Engineer: The target is a phosphopantetheine-binding protein from Micromonospora zamorensis, and the binder is a nanobody. Both are numbered straight along the chain shown, so the nanobody's numbers are not a standard antibody scheme.

Target sequence: MSEVVAEAALRAHVLEQLVQIWREVLKVEDVAVEETLPDLGARSILIVELAVRIKDRLGADVPLEEFLAASSLREFAGTVASLRDGTARP

Starting nanobody sequence: EVQLVESGGGLVQPGGSLRLSCVGSGRTISRSIMGWYRQAPGQEPEFLARIFTSGSTRYADSVKGRFTISRDLAKSTVYLQMDYLKPEDTAVYYCNAFNPATYERAWGQGTQVTVSS

Modelled complex:
């Protein structure tokens, strides 16, 4: 499988899992992936719970500051994917 | 086009220090999660340090307390300060950029670090 296809599959999987985590923690059905994480409800204590679930399910130890820095959930998925990517090679 | 150029490698005695630099083209440093990796002959690449777009940092356990990643956005440069160097740190060191908005990656050409008496 080409590296490009593997990366695209990882990105899609990570985004799907983040949407599911958001639904579970915030008890919502609609998660607009182009919105910022605070606009999707990731504030205060909920950021910690989201971070714990992300680490548990995706193996990604994301600094809490990244929850505020990402311009969208889609961009945040990129950050998470970069932490899981064992194919990063020179 | 993203271009990354590492420098600062060389020969150093055990216990010594080096500072590596990685100069990035355009706005690469500010838009990307920047990282340092190394690879010794016959080994898989090893993650060392990462600096996120927020400025937050993370380190591999093998180098925590000895290596420090930092950046200077005005100079479009990411640094790796390496202290208390050991022969086991001998490797080619690479910087990496990952843009979380576009999922694009870039690697530098590498700079050799040799720790030997």
């Amino acid at each position: 499988m080409s590296e490009v296809v593997a990366e695209a599959a990882l990105r899609a999987h990570v985004l799907e899992q983040l949407v599911q985590i958001w639904r579970e923690v915030l008890k919502v059905e609609d998660v607009a992936v182009e919105e910022t994480l605070p606009d999707l409800g990731a504030r205060s204590i909920l950021i910690v719970e989201l971070a714990v679930r992300i680490k548990d399910r995706l193996g990604a130890d994301v600094p809490l500051e990244e929850f505020l820095a990402a311009s969208s959930l889609r961009e945040f998925a990129g950050t998470v994917a970069s932490l899981r990517d064992g194919t990063a090679r020179p | 086009e993203v271009q990354l150029v590492e420098s600062g490698g060389g020969l150093v005695q055990p216990g010594g220090s080096l500072r590596l630099s990685c100069v990035g083209s355009g706005r690469t440093i500010s838009r990307s999660i920047m990282g340092w990796y190394r690879q010794a002959p016959g080994q898989e690449p090893e993650f060392l340090a990462r600096i996120f777009t927020s400025g937050s940092t993370r380190y591999a356990d093998s180098v925590k307390g000895r290596f420090t990643i930092s950046r200077d956005l005005a100079k479009s440069t990411v640094y790796l300060q390496m202290d208390y160097l050991k022969p086991e740190d001998t490797a080619v060191y690479y910087c990496n950029a990952f843009n979380p908005a576009t999922y694009e990656r870039a690697w530098g050409q590498g700079t050799q670090v040799t720790v030997s008496s």

How does the starting design sit?

Analyst: Its CDR2 and CDR3 lie across target helices, with framework residues reaching the target's C-terminal tail. In CDR2, binder F52 rests among target P63, E66, T79 and L83, S54 hydrogen-bonds to E66, and R58 forms a salt bridge with D61. In CDR3, F98, P100 and Y103 lie along G78, while R105 pairs with D85. Binder W107 covers A88, R89 and P90. Every structure and every effect on binding here is computed, not measured.

Engineer: Start with F52Y, a single mutation in the middle of CDR2. What does one added hydroxyl do?

Analyst: Predicted affinity decreases sharply, so the starting design remains the running best. F52 touches P63, E66, T79 and L83, but the model gives no trustworthy placement for Y52, so its contacts can't be compared. A likely reason is that the hydroxyl brings polarity into a largely nonpolar spot.

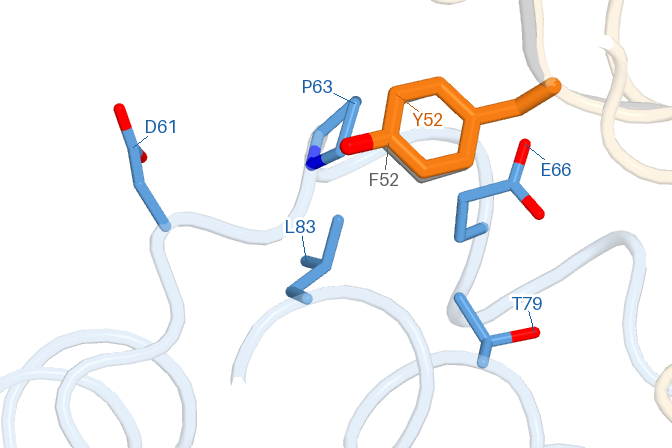
F52Y laid onto the earlier design's pose, with the old side chain gray, the new one orange and target residues blue, including P63, E66, T79 and L83. The close-ups each come from a single predicted structure, whose polar contacts are dashed; the description keeps to bonds found in a majority of the models.

Engineer: Next is R50Y/S56L, also in CDR2. Both new side chains are less polar. Does that suit the surface?

Analyst: It doesn't appear to: predicted affinity falls steeply, and the variant is dropped. In the running best, R50 lies against target L83, while S56 touches P63 and hydrogen-bonds to E65. Neither replacement is placed reliably, so the contacts don't explain the loss, and the pair can't be separated.

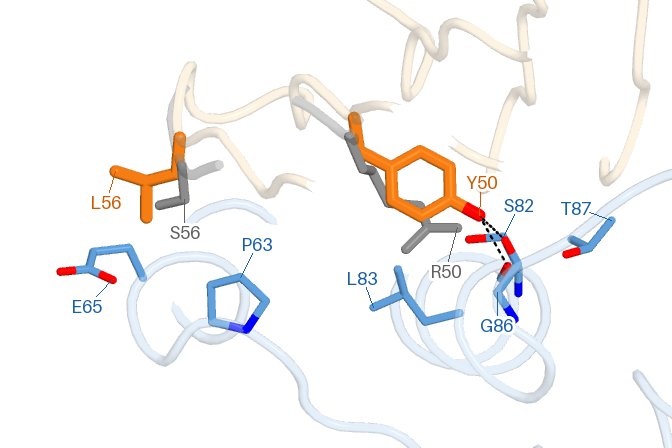
R50Y/S56L, shown with target residues P63, E65, S82 and L83.

Engineer: Now T53L, at the tip of CDR2, trading a small polar residue for a larger nonpolar one.

Analyst: Predicted affinity increases, and T53L is carried forward. T53 only grazes target E66 and A69; L53 grazes those two and E75 as well. Neighbouring S54 also comes to rest against E65. The extra nonpolar surface probably helps, though these contacts are light.

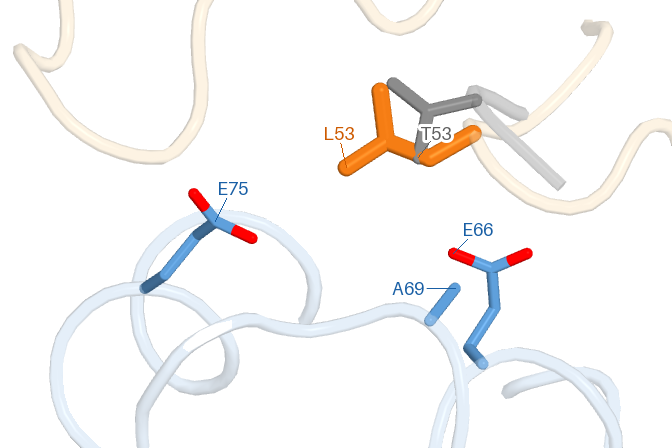
T53L, shown with target residues E66, A69 and E75.

Engineer: With L53 in place, consider F52P/P100D. One mutation is in CDR2, the other in CDR3.

Analyst: Predicted affinity decreases sharply, and the running best stands. F52 loses its ring, and P100, which sits against target E75 and G78, becomes an acid. Neither new residue has a dependable position. D100 may be repelled by E75, since both are negative, but the two mutations come together and the blame can't be assigned.

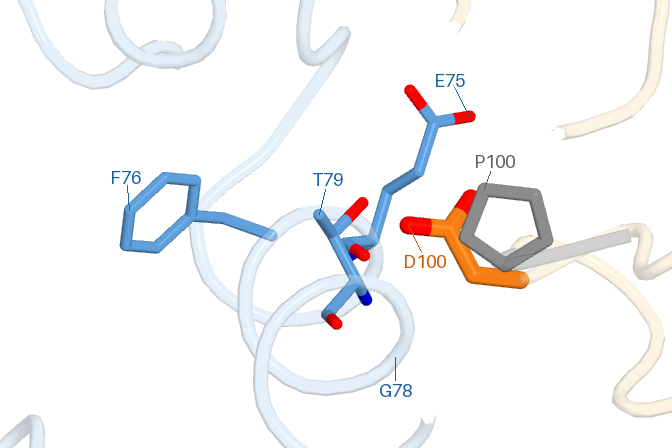
P100D laid onto the earlier design's pose, with target residues E75, F76, G78 and T79.

Engineer: The same two positions again, as F52E/P100I. This time the acid is at 52 and the nonpolar residue at 100.

Analyst: Again there is a large predicted loss of affinity, and nothing is kept. The model can't place E52 or I100 with confidence. A charged side chain is probably a poor stand-in for a ring that lies against P63 and L83. What I100 contributes remains unknown.

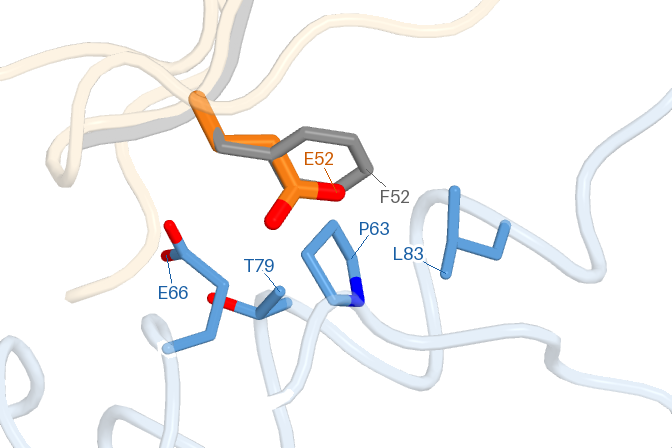
F52E laid onto the earlier design's pose, with target residues P63, E66, T79 and L83.

Engineer: What about R50Y/S54T? T54 keeps a hydroxyl and adds only a methyl group.

Analyst: Predicted affinity drops a long way, so the variant is set aside. Yet the contacts look healthy. Y50 still meets target L83 and its side chain gains a hydrogen bond to the backbone of S82. T54 touches E65 and E66 and keeps a hydrogen bond to E66, though S54's additional bond through its own backbone is gone. These contacts don't account for so large a drop. R50Y is present in both variants that carry it to a steep loss, but never alone.

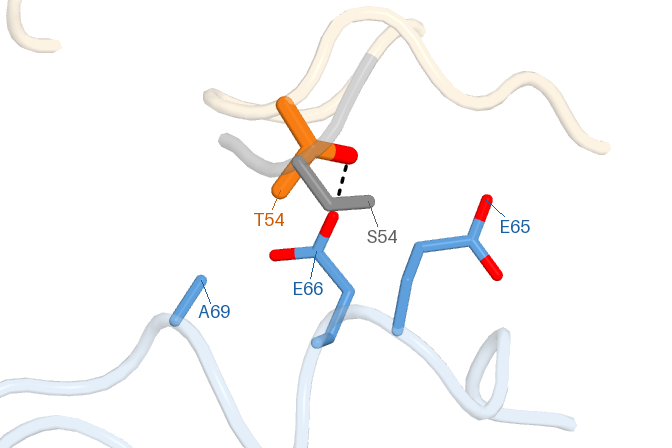
S54T, shown with target residues E65, E66 and A69.

Engineer: Then R58Q/Y103F, which removes a charge from CDR2 and a hydroxyl from CDR3.

Analyst: Predicted affinity is essentially unchanged, and the running best keeps R58 and Y103. In that design R58 merely rests on target P63; Q58 instead hydrogen-bonds to the backbone of D61. Y103 touches R11 and G78 and hydrogen-bonds to G78's backbone. F103 loses that bond but reaches A77. The gains and losses may roughly cancel.

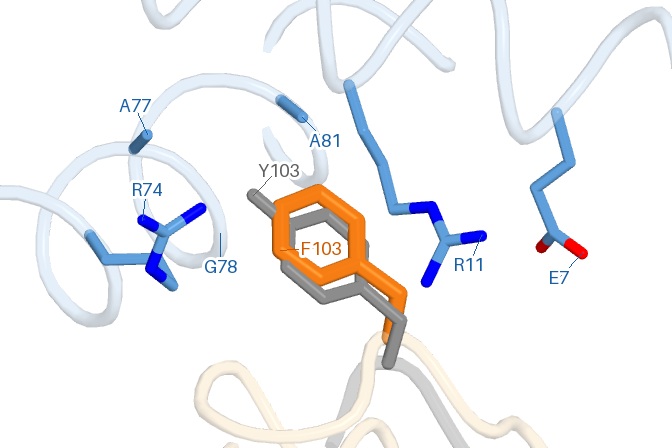
Y103F, shown with target residues including E7, R11, A77 and G78.

Engineer: S56A is a single mutation that strips the hydroxyl from S56. How much does that hydroxyl matter?

Analyst: Very little, it seems, as predicted affinity stays about level. The running best is left as it was. A56 still rests on target P63, but S56's hydrogen bond to E65 disappears. That bond probably adds little here.

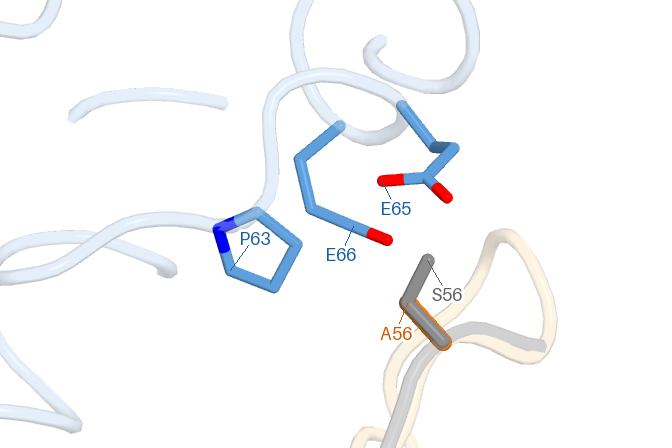
S56A, shown with target residues P63, E65 and E66.

Engineer: Target E65 and E66 are both acidic. Does S54R, a positive charge beside them, pay off?

Analyst: Predicted affinity decreases, so S54 stays. That is surprising from the contacts: R54 touches E65, E66 and A69, retains the backbone hydrogen bond to E66, and adds a side-chain one to the backbone of L68. It does give up S54's side-chain bond to E66, but the contact list as a whole doesn't explain the loss. More contacts are not automatically better.

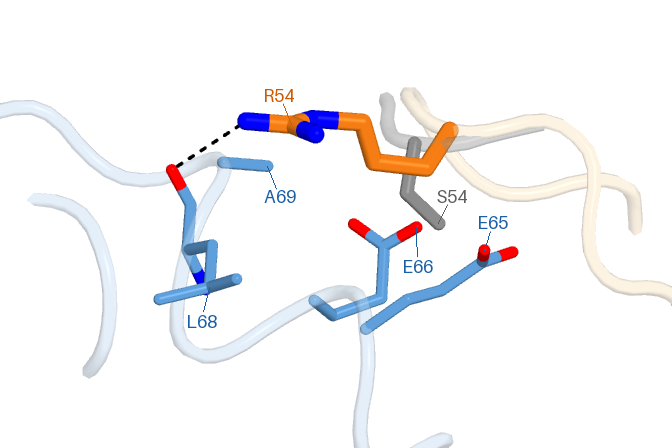
S54R, shown with target residues E65, E66, L68 and A69.

Engineer: L53S puts a small polar residue back at 53.

Analyst: Predicted affinity goes down, and L53 is retained. S53 still grazes target E66 and A69 but no longer reaches E75, and S54 loses its contact with E65. This mirrors the T53L result, which suggests that nonpolar size is useful at this position.

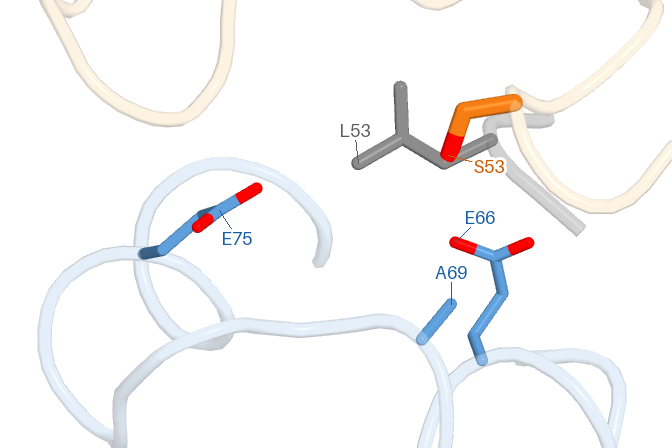
L53S, shown with target residues E66, A69 and E75.

Engineer: S56P/P100T moves a proline into CDR2 and takes one out of CDR3.

Analyst: Predicted affinity decreases heavily, and the running best is unaltered. P56 touches target P63 and E65 without S56's hydrogen bond. T100 gains a hydrogen bond to E75 but leaves G78. Losses spread further: F52 leaves T79, A101 leaves E75, and Y103 loses its bond to G78's backbone. Since S56A costs almost nothing, the missing bond at 56 is unlikely to be the main cause, but the pair leaves the rest open.

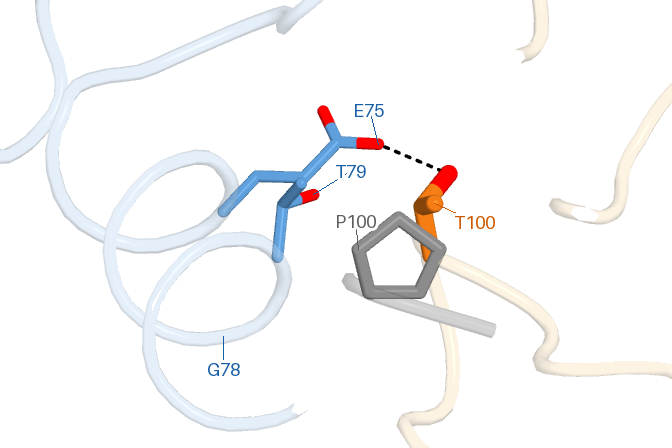
P100T, shown with target residues E75, G78 and T79.

Engineer: F52R/F98K swaps two aromatic rings, one in each loop, for positive charges.

Analyst: There is a severe predicted loss of affinity, and both rings stay. F52 has its usual four neighbours, and F98 rests on target G78 and S82. Neither R52 nor K98 gets a reliable position. R52 could in principle attract E66, so the result fits the idea that a nonpolar ring matters more at 52 than charge does.

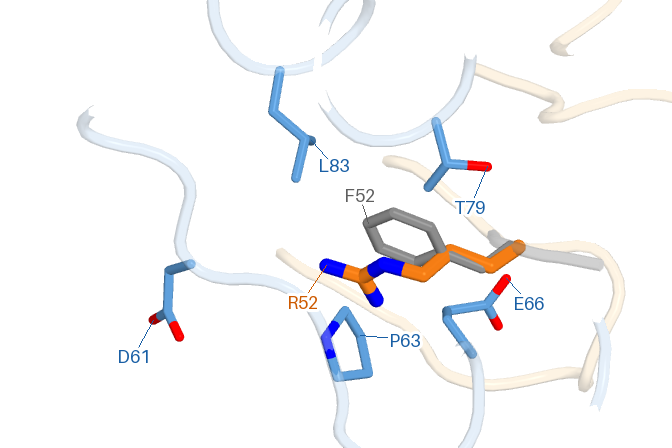
F52R laid onto the earlier design's pose, with target residues D61, P63, E66, T79 and L83.

Engineer: Back to 58 and 103, now as R58Q/Y103A. The CDR3 side chain shrinks almost to nothing.

Analyst: Predicted affinity increases, and both mutations join the running best. Q58 makes the same hydrogen bond to D61's backbone as before. A103 drops G78 but touches target E7 and R11. Nearby, P100 and A101 each gain a backbone hydrogen bond to R11, and P100 also meets T79. Q58 with F103 was neutral, so the difference points to A over F at 103; perhaps the smaller side chain lets the loop settle closer.

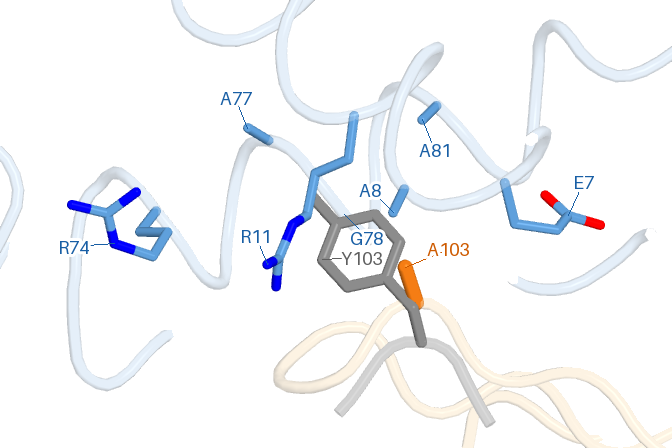
Y103A, shown with target residues including E7, A8, R11 and G78.

Engineer: R50S/A103F brings the ring back at 103 and shortens R50.

Analyst: Predicted affinity plunges, and the variant goes no further. S50 makes no lasting contact, whereas R50 lies on target L83. F103 touches R11, G78 and A81 but leaves E7. E44 loses its salt bridge to R89, P45 its contact with R89, and P100 its bond to R11. F103 alongside R50 was roughly neutral earlier, so much of this fall may come from R50S, though that remains an inference.

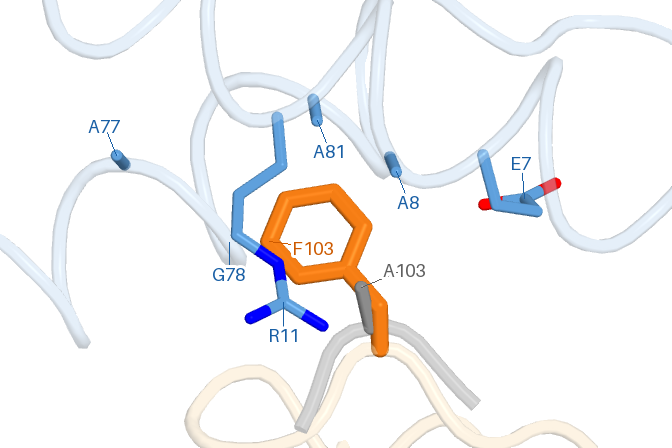
A103F, shown with target residues including E7, A8, R11 and G78.

Engineer: Now A103K/R105H, both in CDR3.

Analyst: Predicted affinity decreases greatly, and A103 and R105 are kept. K103 touches only target R11, and two positive charges there probably repel. H105 has no steady partner, while R105 in the running best forms a salt bridge with E7 and rests on A88. The backbone bonds from P100 and A101 to R11 vanish too. The separate costs are unknown.

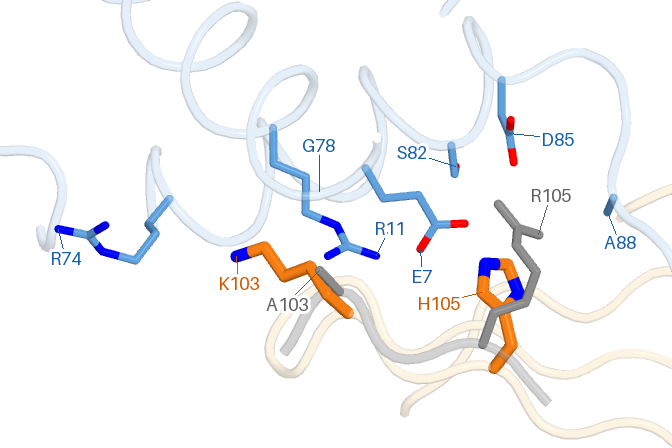
A103K/R105H, shown with target residues including E7, R11, D85 and A88.

Engineer: I29L/A103L pairs a subtle CDR1 change with a larger nonpolar residue at 103.

Analyst: Predicted affinity increases, and both mutations are adopted. L103 touches target E7, A8 and R11, one neighbour more than A103. R31 gains a salt bridge with E75 and a side-chain hydrogen bond to A69's backbone, while F98 leaves G78. Neither I29 nor L29 has a steady target contact. The added nonpolar surface at 103 is a plausible source of the gain, but I29L is not tested apart from it.

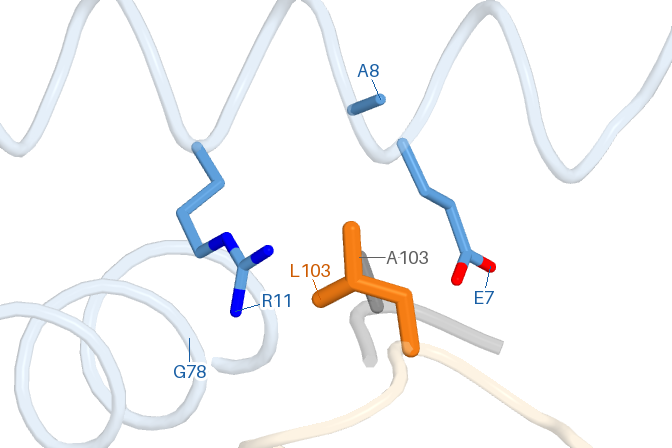
A103L, shown with target residues E7, A8, R11 and G78.

Engineer: S56D/L103V adds an acid in CDR2 and trims L103 slightly.

Analyst: Predicted affinity decreases, so S56 and L103 remain. D56 sits against target P63 and E65, where two negative charges likely repel. V103 keeps all three of L103's neighbours. F98 regains G78, but R31 loses both its bonds, to A69 and E75. The two mutations' shares can't be told apart.

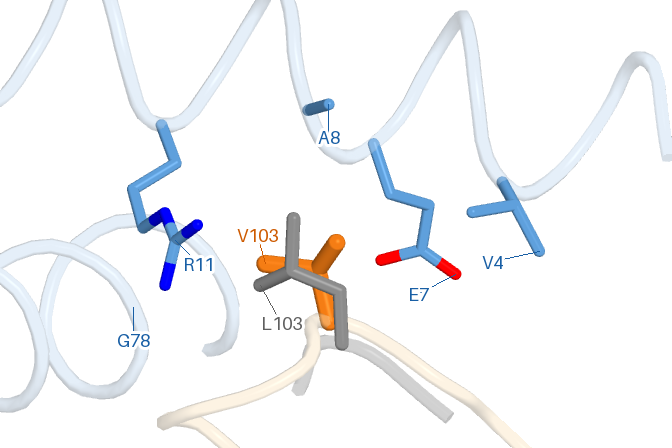
L103V, shown with target residues including E7, A8, R11 and G78.

Engineer: Finally for CDR2, F52Y/L53Y places two tyrosines side by side.

Analyst: Predicted affinity decreases, and the running best holds. Y52 now has a modelled position, against target P63, E66 and T79, but it misses L83. Y53 grazes only E66, losing A69 and E75. Reduced contact with nonpolar L83 may contribute, though the pair again hides each share.

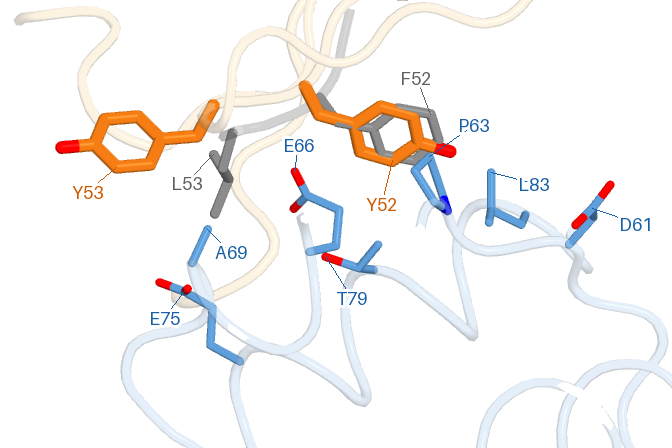
F52Y/L53Y, shown with target residues including P63, E66, A69, T79 and L83.

Engineer: So which design comes out on top, and what separates it from the start?

Analyst: The running best after I29L/A103L is the overall best. It differs from the start by I29L, T53L, R58Q and Y103L, and its predicted affinity is far higher. Its modelled interface is confident, with R105 now bridging to both E7 and D85. Whether it binds in reality is unknown.

Best design sequence: EVQLVESGGGLVQPGGSLRLSCVGSGRTLSRSIMGWYRQAPGQEPEFLARIFLSGSTQYADSVKGRFTISRDLAKSTVYLQMDYLKPEDTAVYYCNAFNPATLERAWGQGTQVTVSS

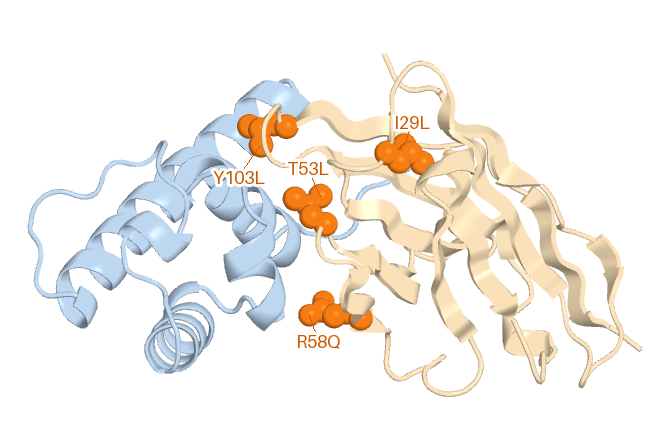
The whole final complex, with the target pale blue, the binder pale orange and the side chains that differ from the start as orange spheres.

Engineer: What does this target want from a binder?

Analyst: The predictions favor a nonpolar core with well-placed polar contacts around it. At 52, keep phenylalanine for the pocket formed by P63, E66, T79 and L83: tyrosine loses on its own, and every other replacement loses in a pair. At 53, leucine is favored over threonine and serine. At 54, serine suits E65 and E66, and arginine is worse despite its charge.

At 103, leucine or alanine beside E7 and R11 looks better than an aromatic ring, and lysine next to R11 is best avoided. Keep R50, P100, F98 and R105 as well, with more caution, because they change only in pairs. R105 offers a positive charge to E7 and D85, as R31 does to E75.

Position 56 is tolerant of alanine, but an acid facing E65 is a risk. Glutamine is acceptable at 58, while the value of L29 is unresolved. Above all, don't judge a mutation by its number of contacts: S54R gains some and still loses predicted affinity.